Side-chain swaps in a nanobody against a HigA antidote protein

An aspartate stood out among the leucines, valines and alanines of a largely helical site. It belonged to the target, a HigA family addiction module antidote protein from unclassified Betaproteobacteria.

Target sequence: MKSLRDPKRKPAHPGEVLREDVMPALGMTQGEFAKCLGVDRLSVSELLHGKRALSADVAVRIGRLTNLN

Starting nanobody (VHH): QVQLVESGGGLVQAGGTLKLSCAASGSTSSISMMAWYRQAPGKQRELVASIFGNGRTYYADSVKGRFTISKDNAENTLYLRMNSLKPEDTAVYYCKAITIEPPEAYQYWGQGTQVTVSS

Modelled complex:
Amino acid sequence: MKSLRDPKRKPAHPGEVLREDVMPALGMTQGEFAKCLGVDRLSVSELLHGKRALSADVAVRIGRLTNLN
Amino acid sequence: QVQLVESGGGLVQAGGTLKLSCAASGSTSSISMMAWYRQAPGKQRELVASIFGNGRTYYADSVKGRFTISKDNAENTLYLRMNSLKPEDTAVYYCKAITIEPPEAYQYWGQGTQVTVSS
């Protein structure tokens, strides 16, 4: 069984994590999330539904909304 | 890899108090948020409360004012203080941690701890 020891562990798509965990905790709608990130609504919709990859730039913006690490 | 171990569950009378703990170990510096979920028999798992690295918190409407989430960053331990417990709070409570490591996100779950509230 190699999946748990794969260096590139197979997670749920980042969109699922954002929809299920992050956005509810921020108390934001999808539109509000897009505005806060400075990203158009279609790009956010695609990210949240697994049609677009999470870029490093967008990840930094999300980090500023969620924590200061 | 992050490992999560919950403790503190048990049987309590309605109106009582419990404090759940979730010890996180491993690569904990990359954790962006932690949360408590719960699942009652025959129901979907639901988000109870969450906390971000900056201390921002969220609570489900059903627990607001009764539950308090907190985190001890020195010990990497997440807590849930549950006051004014009701029979409908009976569930297995799960600790969850989220890491965001572009282009990926990872989620980690504990094994769960049973909370039973009797009337």

All structures and changes in binding described here were computed, and none was measured. Numbering is sequential along each chain and follows no antibody scheme. Every swap was made on the binder, starting from the best design so far, called the working design.

The first variant carried F52→L in CDR2. The starting design could not be placed reliably on the target, so F52 had no assignable partners. Predicted affinity increased with the swap, and it was kept. L52 lay against target V22, A25, L26 and T66, a mostly nonpolar patch that probably accommodated leucine more easily than a rigid ring.

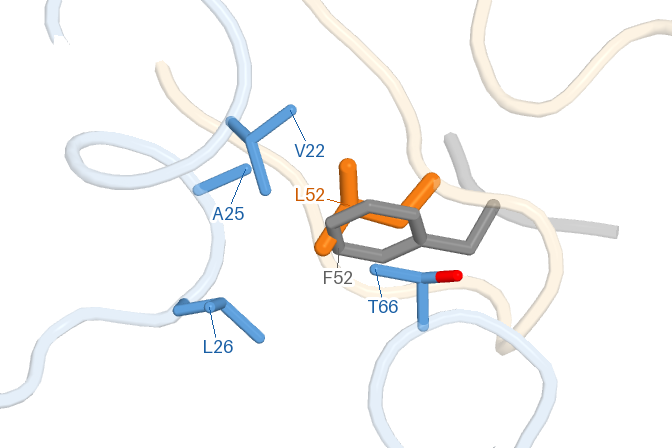
F52→L, with the old side chain in gray, the new one in orange, and target V22, A25, L26 and T66 in blue. Throughout, dashed lines are the polar contacts of just the one model drawn; a bond that most other predictions lack is treated as absent in the text.

R56→T replaced a CDR2 arginine that rested on target L26 and hydrogen-bonded to its backbone. The swap was flagged for a predicted affinity loss. The variant had no dependable pose, perhaps because threonine was too short to reach that backbone.

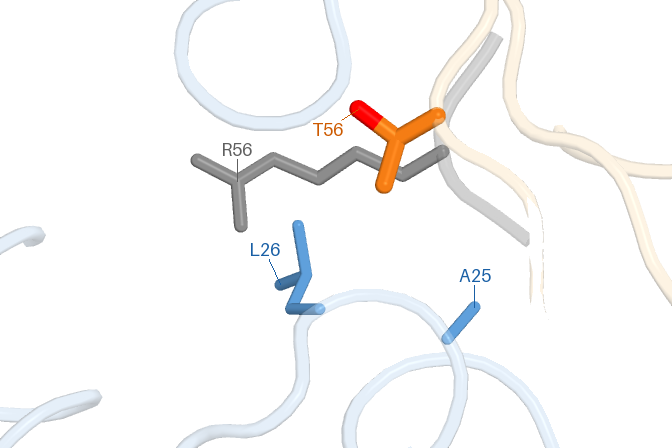
R56→T beside target A25 and L26.

G53→N and Y58→K were examined together in CDR2. G53 had shared a backbone hydrogen bond with target T66, and Y58 had covered target P24 and A25. Modelled binding was greatly enhanced, and both swaps entered the working design. N53 kept the backbone bond and added packing and a hydrogen bond with target N67, while K58 bonded to the backbone of target P24. Binder M33 gained target A25 and binder N54 bonded to the backbone of target L68, although CDR3 lost contacts with target R9 and A12. The new hydrogen bonds may explain the gain, but neither swap was tested alone.

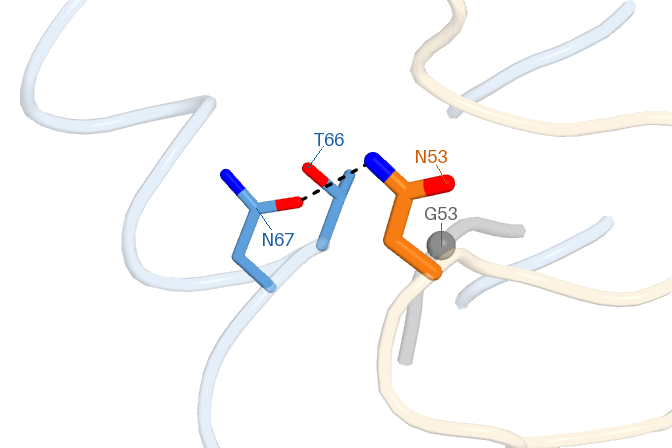
G53→N beside target T66 and N67.

N54→L in CDR2 came with P102→M in CDR3. N54 had lain along target T66, N67 and L68, bonding to the backbone of L65, T66 and L68. P102 had sat against target L54, A56 and A59. By the model's reckoning, this was a far weaker binder than the working design. No reliable pose emerged, which could reflect the loss of asparagine's polar group, proline's rigidity, or both.

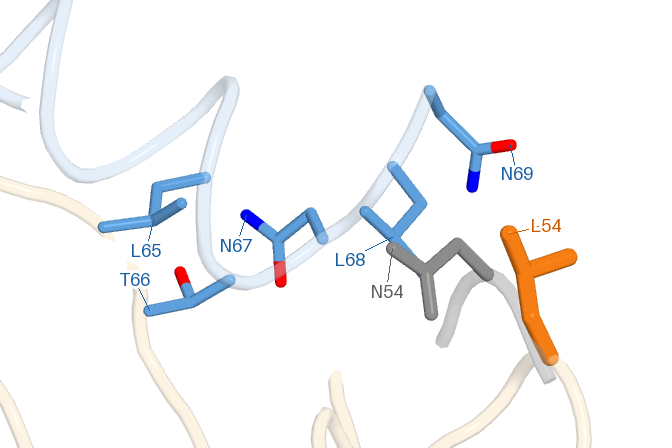
N54→L beside target L65, T66, N67, L68 and N69.

The next variant, L52→Y, replaced the leucine touching target A25, L26 and T66. Predicted affinity fell sharply relative to the working design. The binder could no longer be placed with confidence, as had been true with phenylalanine, suggesting that an aromatic ring was too bulky here.

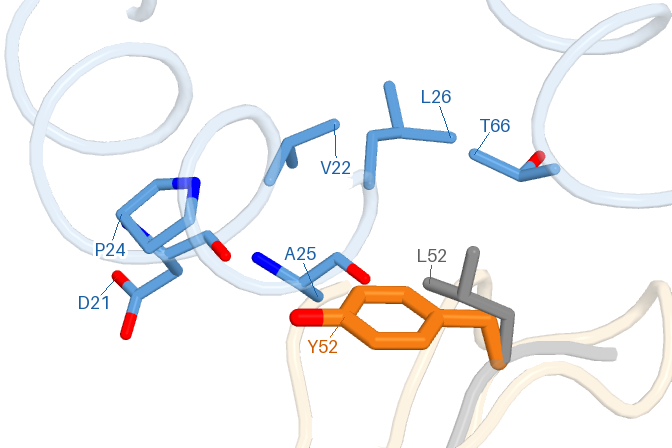
L52→Y laid onto the earlier design's pose, near target D21, V22, P24, A25, L26 and T66.

S32→G in CDR1 was paired with L52→I. S32 had only grazed target T66, while L52 had nestled against target A25, L26 and T66. The prediction flagged a large affinity loss. G32 still grazed T66, but I52 only brushed the leucine's partners. Hydrogen bonds to the backbone of target L65 and P24 also disappeared. Isoleucine branches closer to the backbone and may have filled the patch poorly, though glycine could also have loosened CDR1.

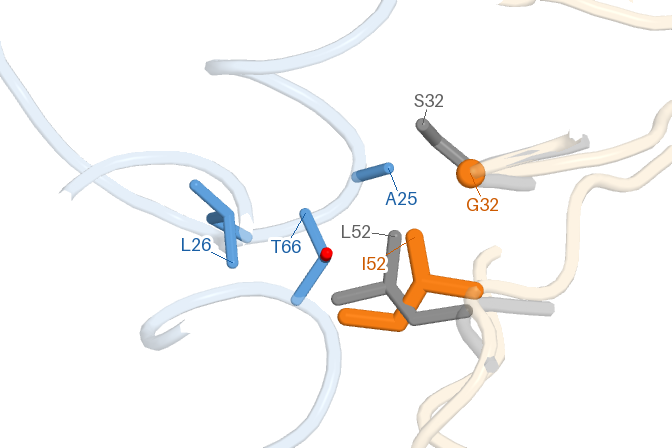
L52→I and S32→G beside target A25, L26 and T66.

S50→R in CDR2 and Y108→L in CDR3 were examined next. S50 had made slight contact with target A25, and Y108 had leaned on target K8. Computed binding was greatly diminished. There was no trustworthy pose to inspect, but arginine may have crowded a space suited to serine.

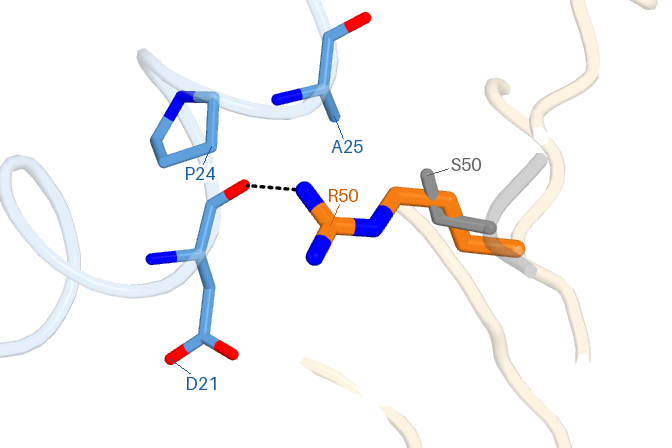
S50→R near target D21, P24 and A25.

I100→K changed a CDR3 residue in light contact with target L18, V22, L54, A59 and I62. The model judged the variant a far weaker binder than the working design and found no convincing placement for it. Those neighbors were all nonpolar, so burying a charge among them was probably costly.

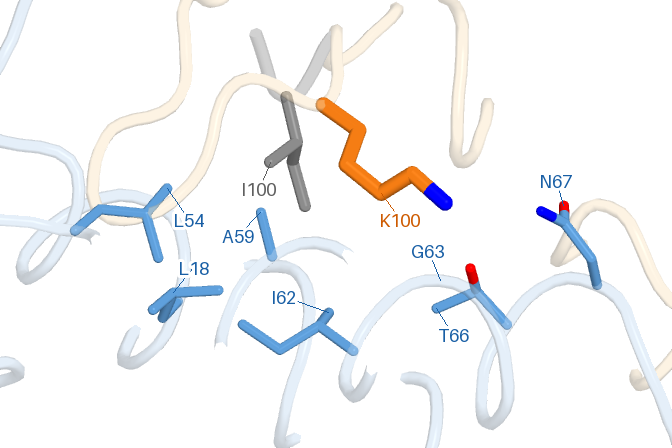
I100→K laid onto the earlier design's pose, near target L18, L54, A59, I62, G63, T66 and N67.

Another variant combined S50→R with Y108→S, again replacing the serine near target A25 and the tyrosine on target K8. Predicted affinity decreased steeply. R50 pressed against A25 and bonded to its backbone, while S108 found no steady partner. Binder M33 lost target V22, binder L52 lost target A25, and framework Y37 lost its hydrogen bond to target D21. Arginine seemed to gain its contacts at its neighbors' expense, although its effect was not isolated.

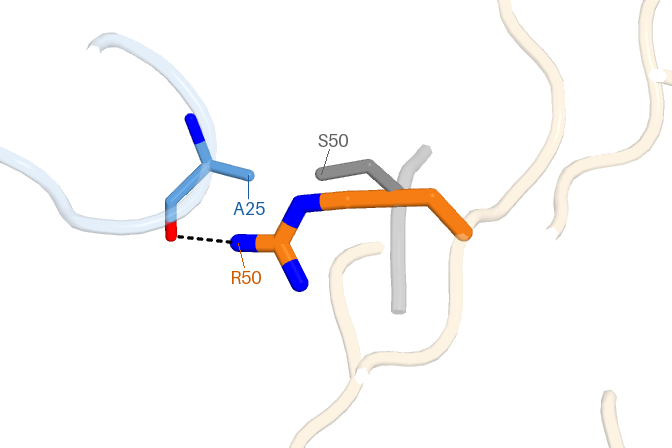
S50→R beside target A25.

N54→I and P102→Y revisited the asparagine bonded along target L65 to L68 and the proline on target L54, A56 and A59. The pair drew a flag for an expected loss of affinity. I54 kept the backbone bond to target T66 but could not make asparagine's side-chain bonds. Y102 kept the proline's partners and added target S55. New contacts formed with target K8 and R9, but binder Y37 let go of target D21, and binder L52 of target T66. The additions apparently did not repay these losses.

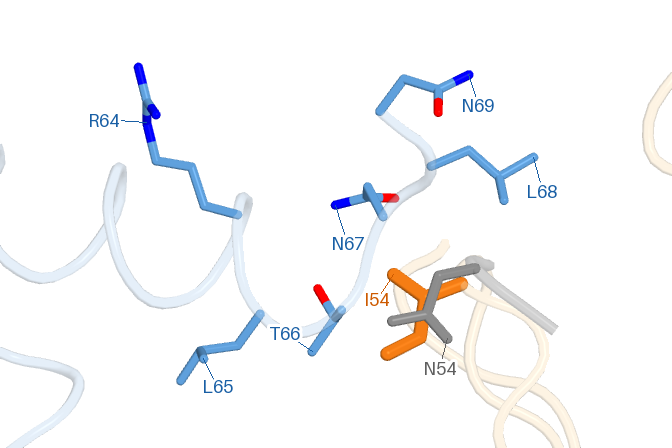
N54→I beside the target stretch from R64 to N69.

E104→W was examined in CDR3, where the glutamate had skimmed target P14 and L54. Modelled binding was diminished. W104 settled against target A12 and H13, and binder Y106 gained target R9, so the contacts did not explain the decline.

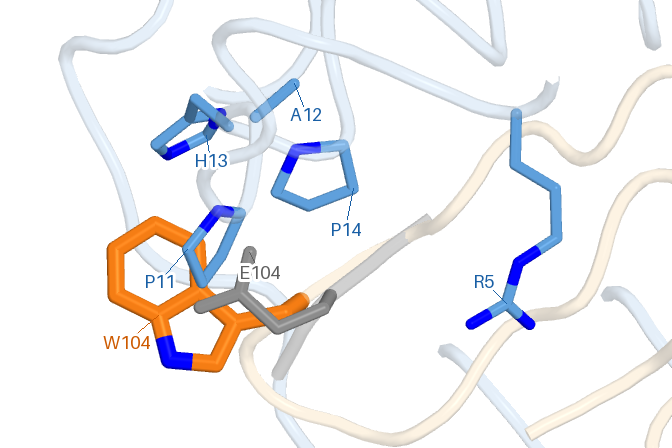
E104→W near target R5, P11, A12, H13 and P14.

I98→L altered a CDR3 residue lying on target V17 and D21. By the model's estimate, the variant bound more weakly than the working design. L98 kept both partners, and hydrogen bonds appeared elsewhere to target R9, A12 and A25, but binder M33 lost target V22. The different branching may have disturbed nearby packing, though the contacts gave no clear answer.

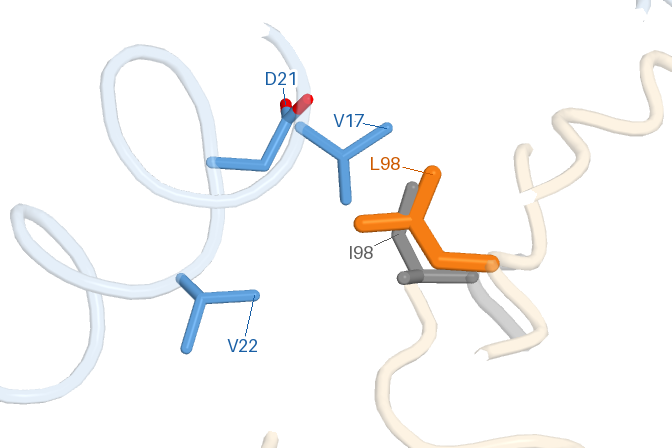
I98→L beside target V17, D21 and V22.

The Y108→Q variant removed the ring resting on target K8. Predicted affinity roughly matched that of the working design, which stayed unchanged. Q108 made no lasting target contact, suggesting that the K8 contact was dispensable. This pointed toward S50→R as the likelier problem in the earlier pairs.

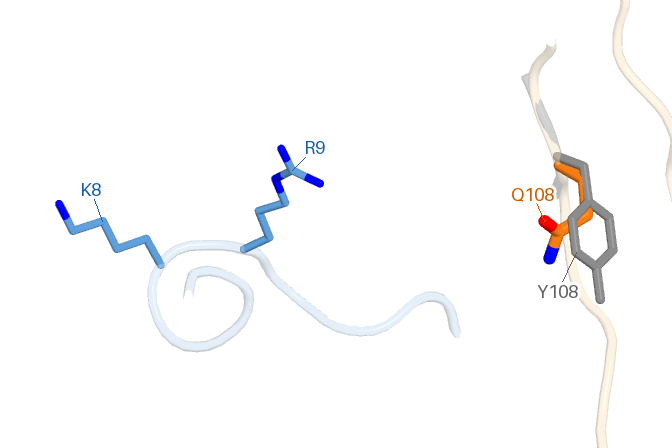
Y108→Q near target K8 and R9.

S50→K came with L52→F, replacing the serine at the edge of target A25 and the leucine on target A25, L26 and T66. A large predicted affinity loss was flagged, and the pose became uncertain. The result fitted the earlier trouble with a long, charged residue at binder position 50 and a ring at 52, without separating the two.

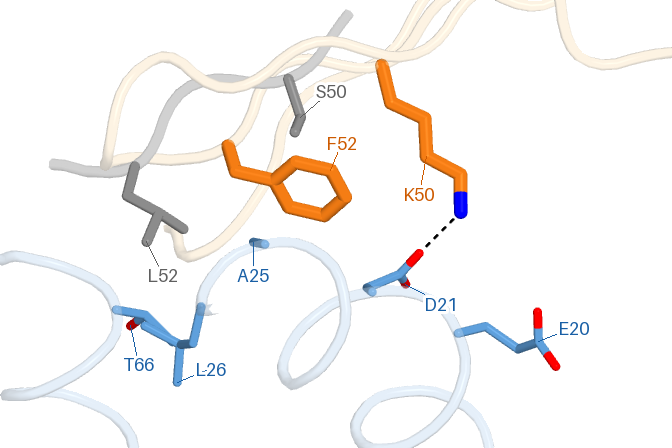
L52→F and S50→K near target E20, D21, A25, L26 and T66.

A105→M was examined in CDR3, where alanine had touched target P14 and V17. Computed binding was greatly enhanced, and the swap was kept. M105 retained both partners, reached target L18 and L54, and formed a backbone hydrogen bond with target A12. The pose shifted, adding contacts from binder Q1, S32 and R56. Bonds to the backbone of target L65 and P24 were lost, as was the contact of binder P102 with target L54. The long, flexible methionine probably filled nonpolar space that alanine had left empty.

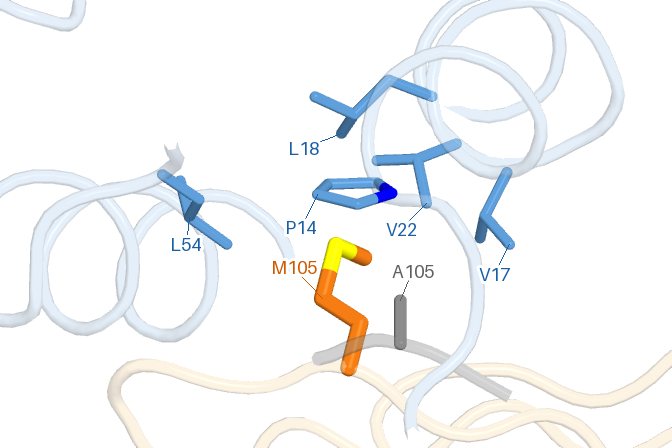
A105→M among target P14, V17, L18, V22 and L54.

I98→P and P103→R changed CDR3 residues that had rested on target V17 and D21, and on target A56, respectively. The model rated this a far weaker binder than the working design. P98 kept only D21, and R103 merely brushed target L54 and A56. Binder Q1 and E101 lost target R9, and binder P102 lost target A59. Adding one proline and removing another may have reshaped the loop.

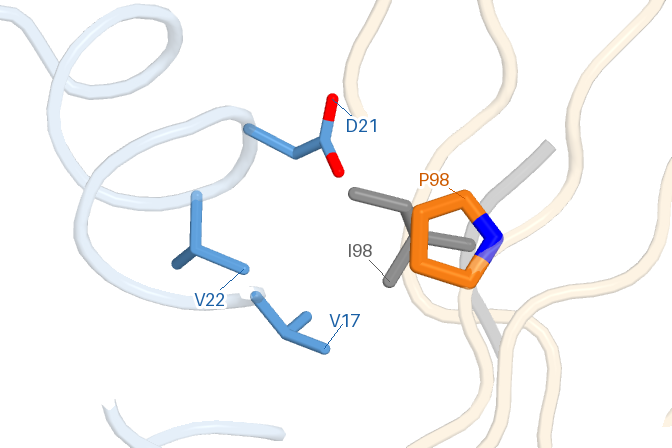
I98→P beside target V17, D21 and V22.

The best design overall carried F52→L, G53→N, Y58→K and A105→M. It had a confidently modelled interface and was predicted to bind far better than the start.

Final sequence: QVQLVESGGGLVQAGGTLKLSCAASGSTSSISMMAWYRQAPGKQRELVASILNNGRTKYADSVKGRFTISKDNAENTLYLRMNSLKPEDTAVYYCKAITIEPPEMYQYWGQGTQVTVSS

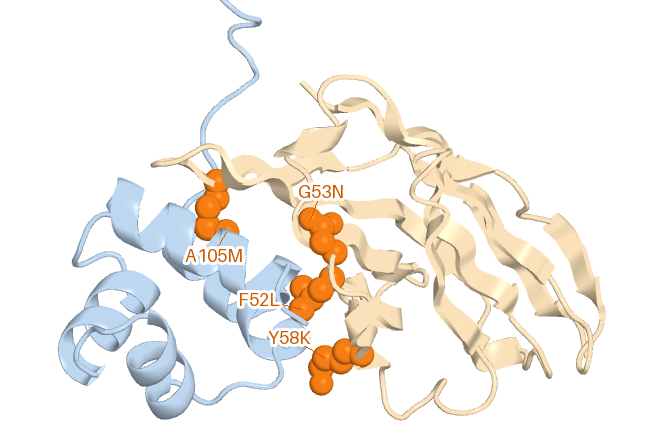
The whole final complex, with the target in pale blue, the binder in pale orange, and side chains that differ from the start as orange spheres.

The predictions favored a binder that covered the target's nonpolar helices with well-fitted, non-aromatic side chains. That meant leucine at binder position 52 for target A25, L26 and T66, and methionine at 105 for target P14, V17, L18 and L54. Isoleucines were favored at binder 98, over target V17 and D21, and at binder 100, over target A59 and I62.

Polar contacts surrounded this packing. Binder N53 and N54 bonded along target T66 to L68, and binder R56 reached the backbone of target A25 and L26, with binder K58 nearby on target P24. The target's aspartate, D21, took a hydrogen bond from binder Y37 and a salt bridge from binder K96, neither of which was varied. Support for binder N53, N54, K58, P102 and P103 came only from paired swaps, while position 108 tolerated glutamine.

On the binder, the predictions argued against a ring at 52, threonine at 56, a charge at 100, tryptophan at 104 and, less certainly, long basic residues at 50 or rearranged prolines in CDR3. Extra contacts alone were a poor guide, since several variants gained them and were still predicted to bind more weakly.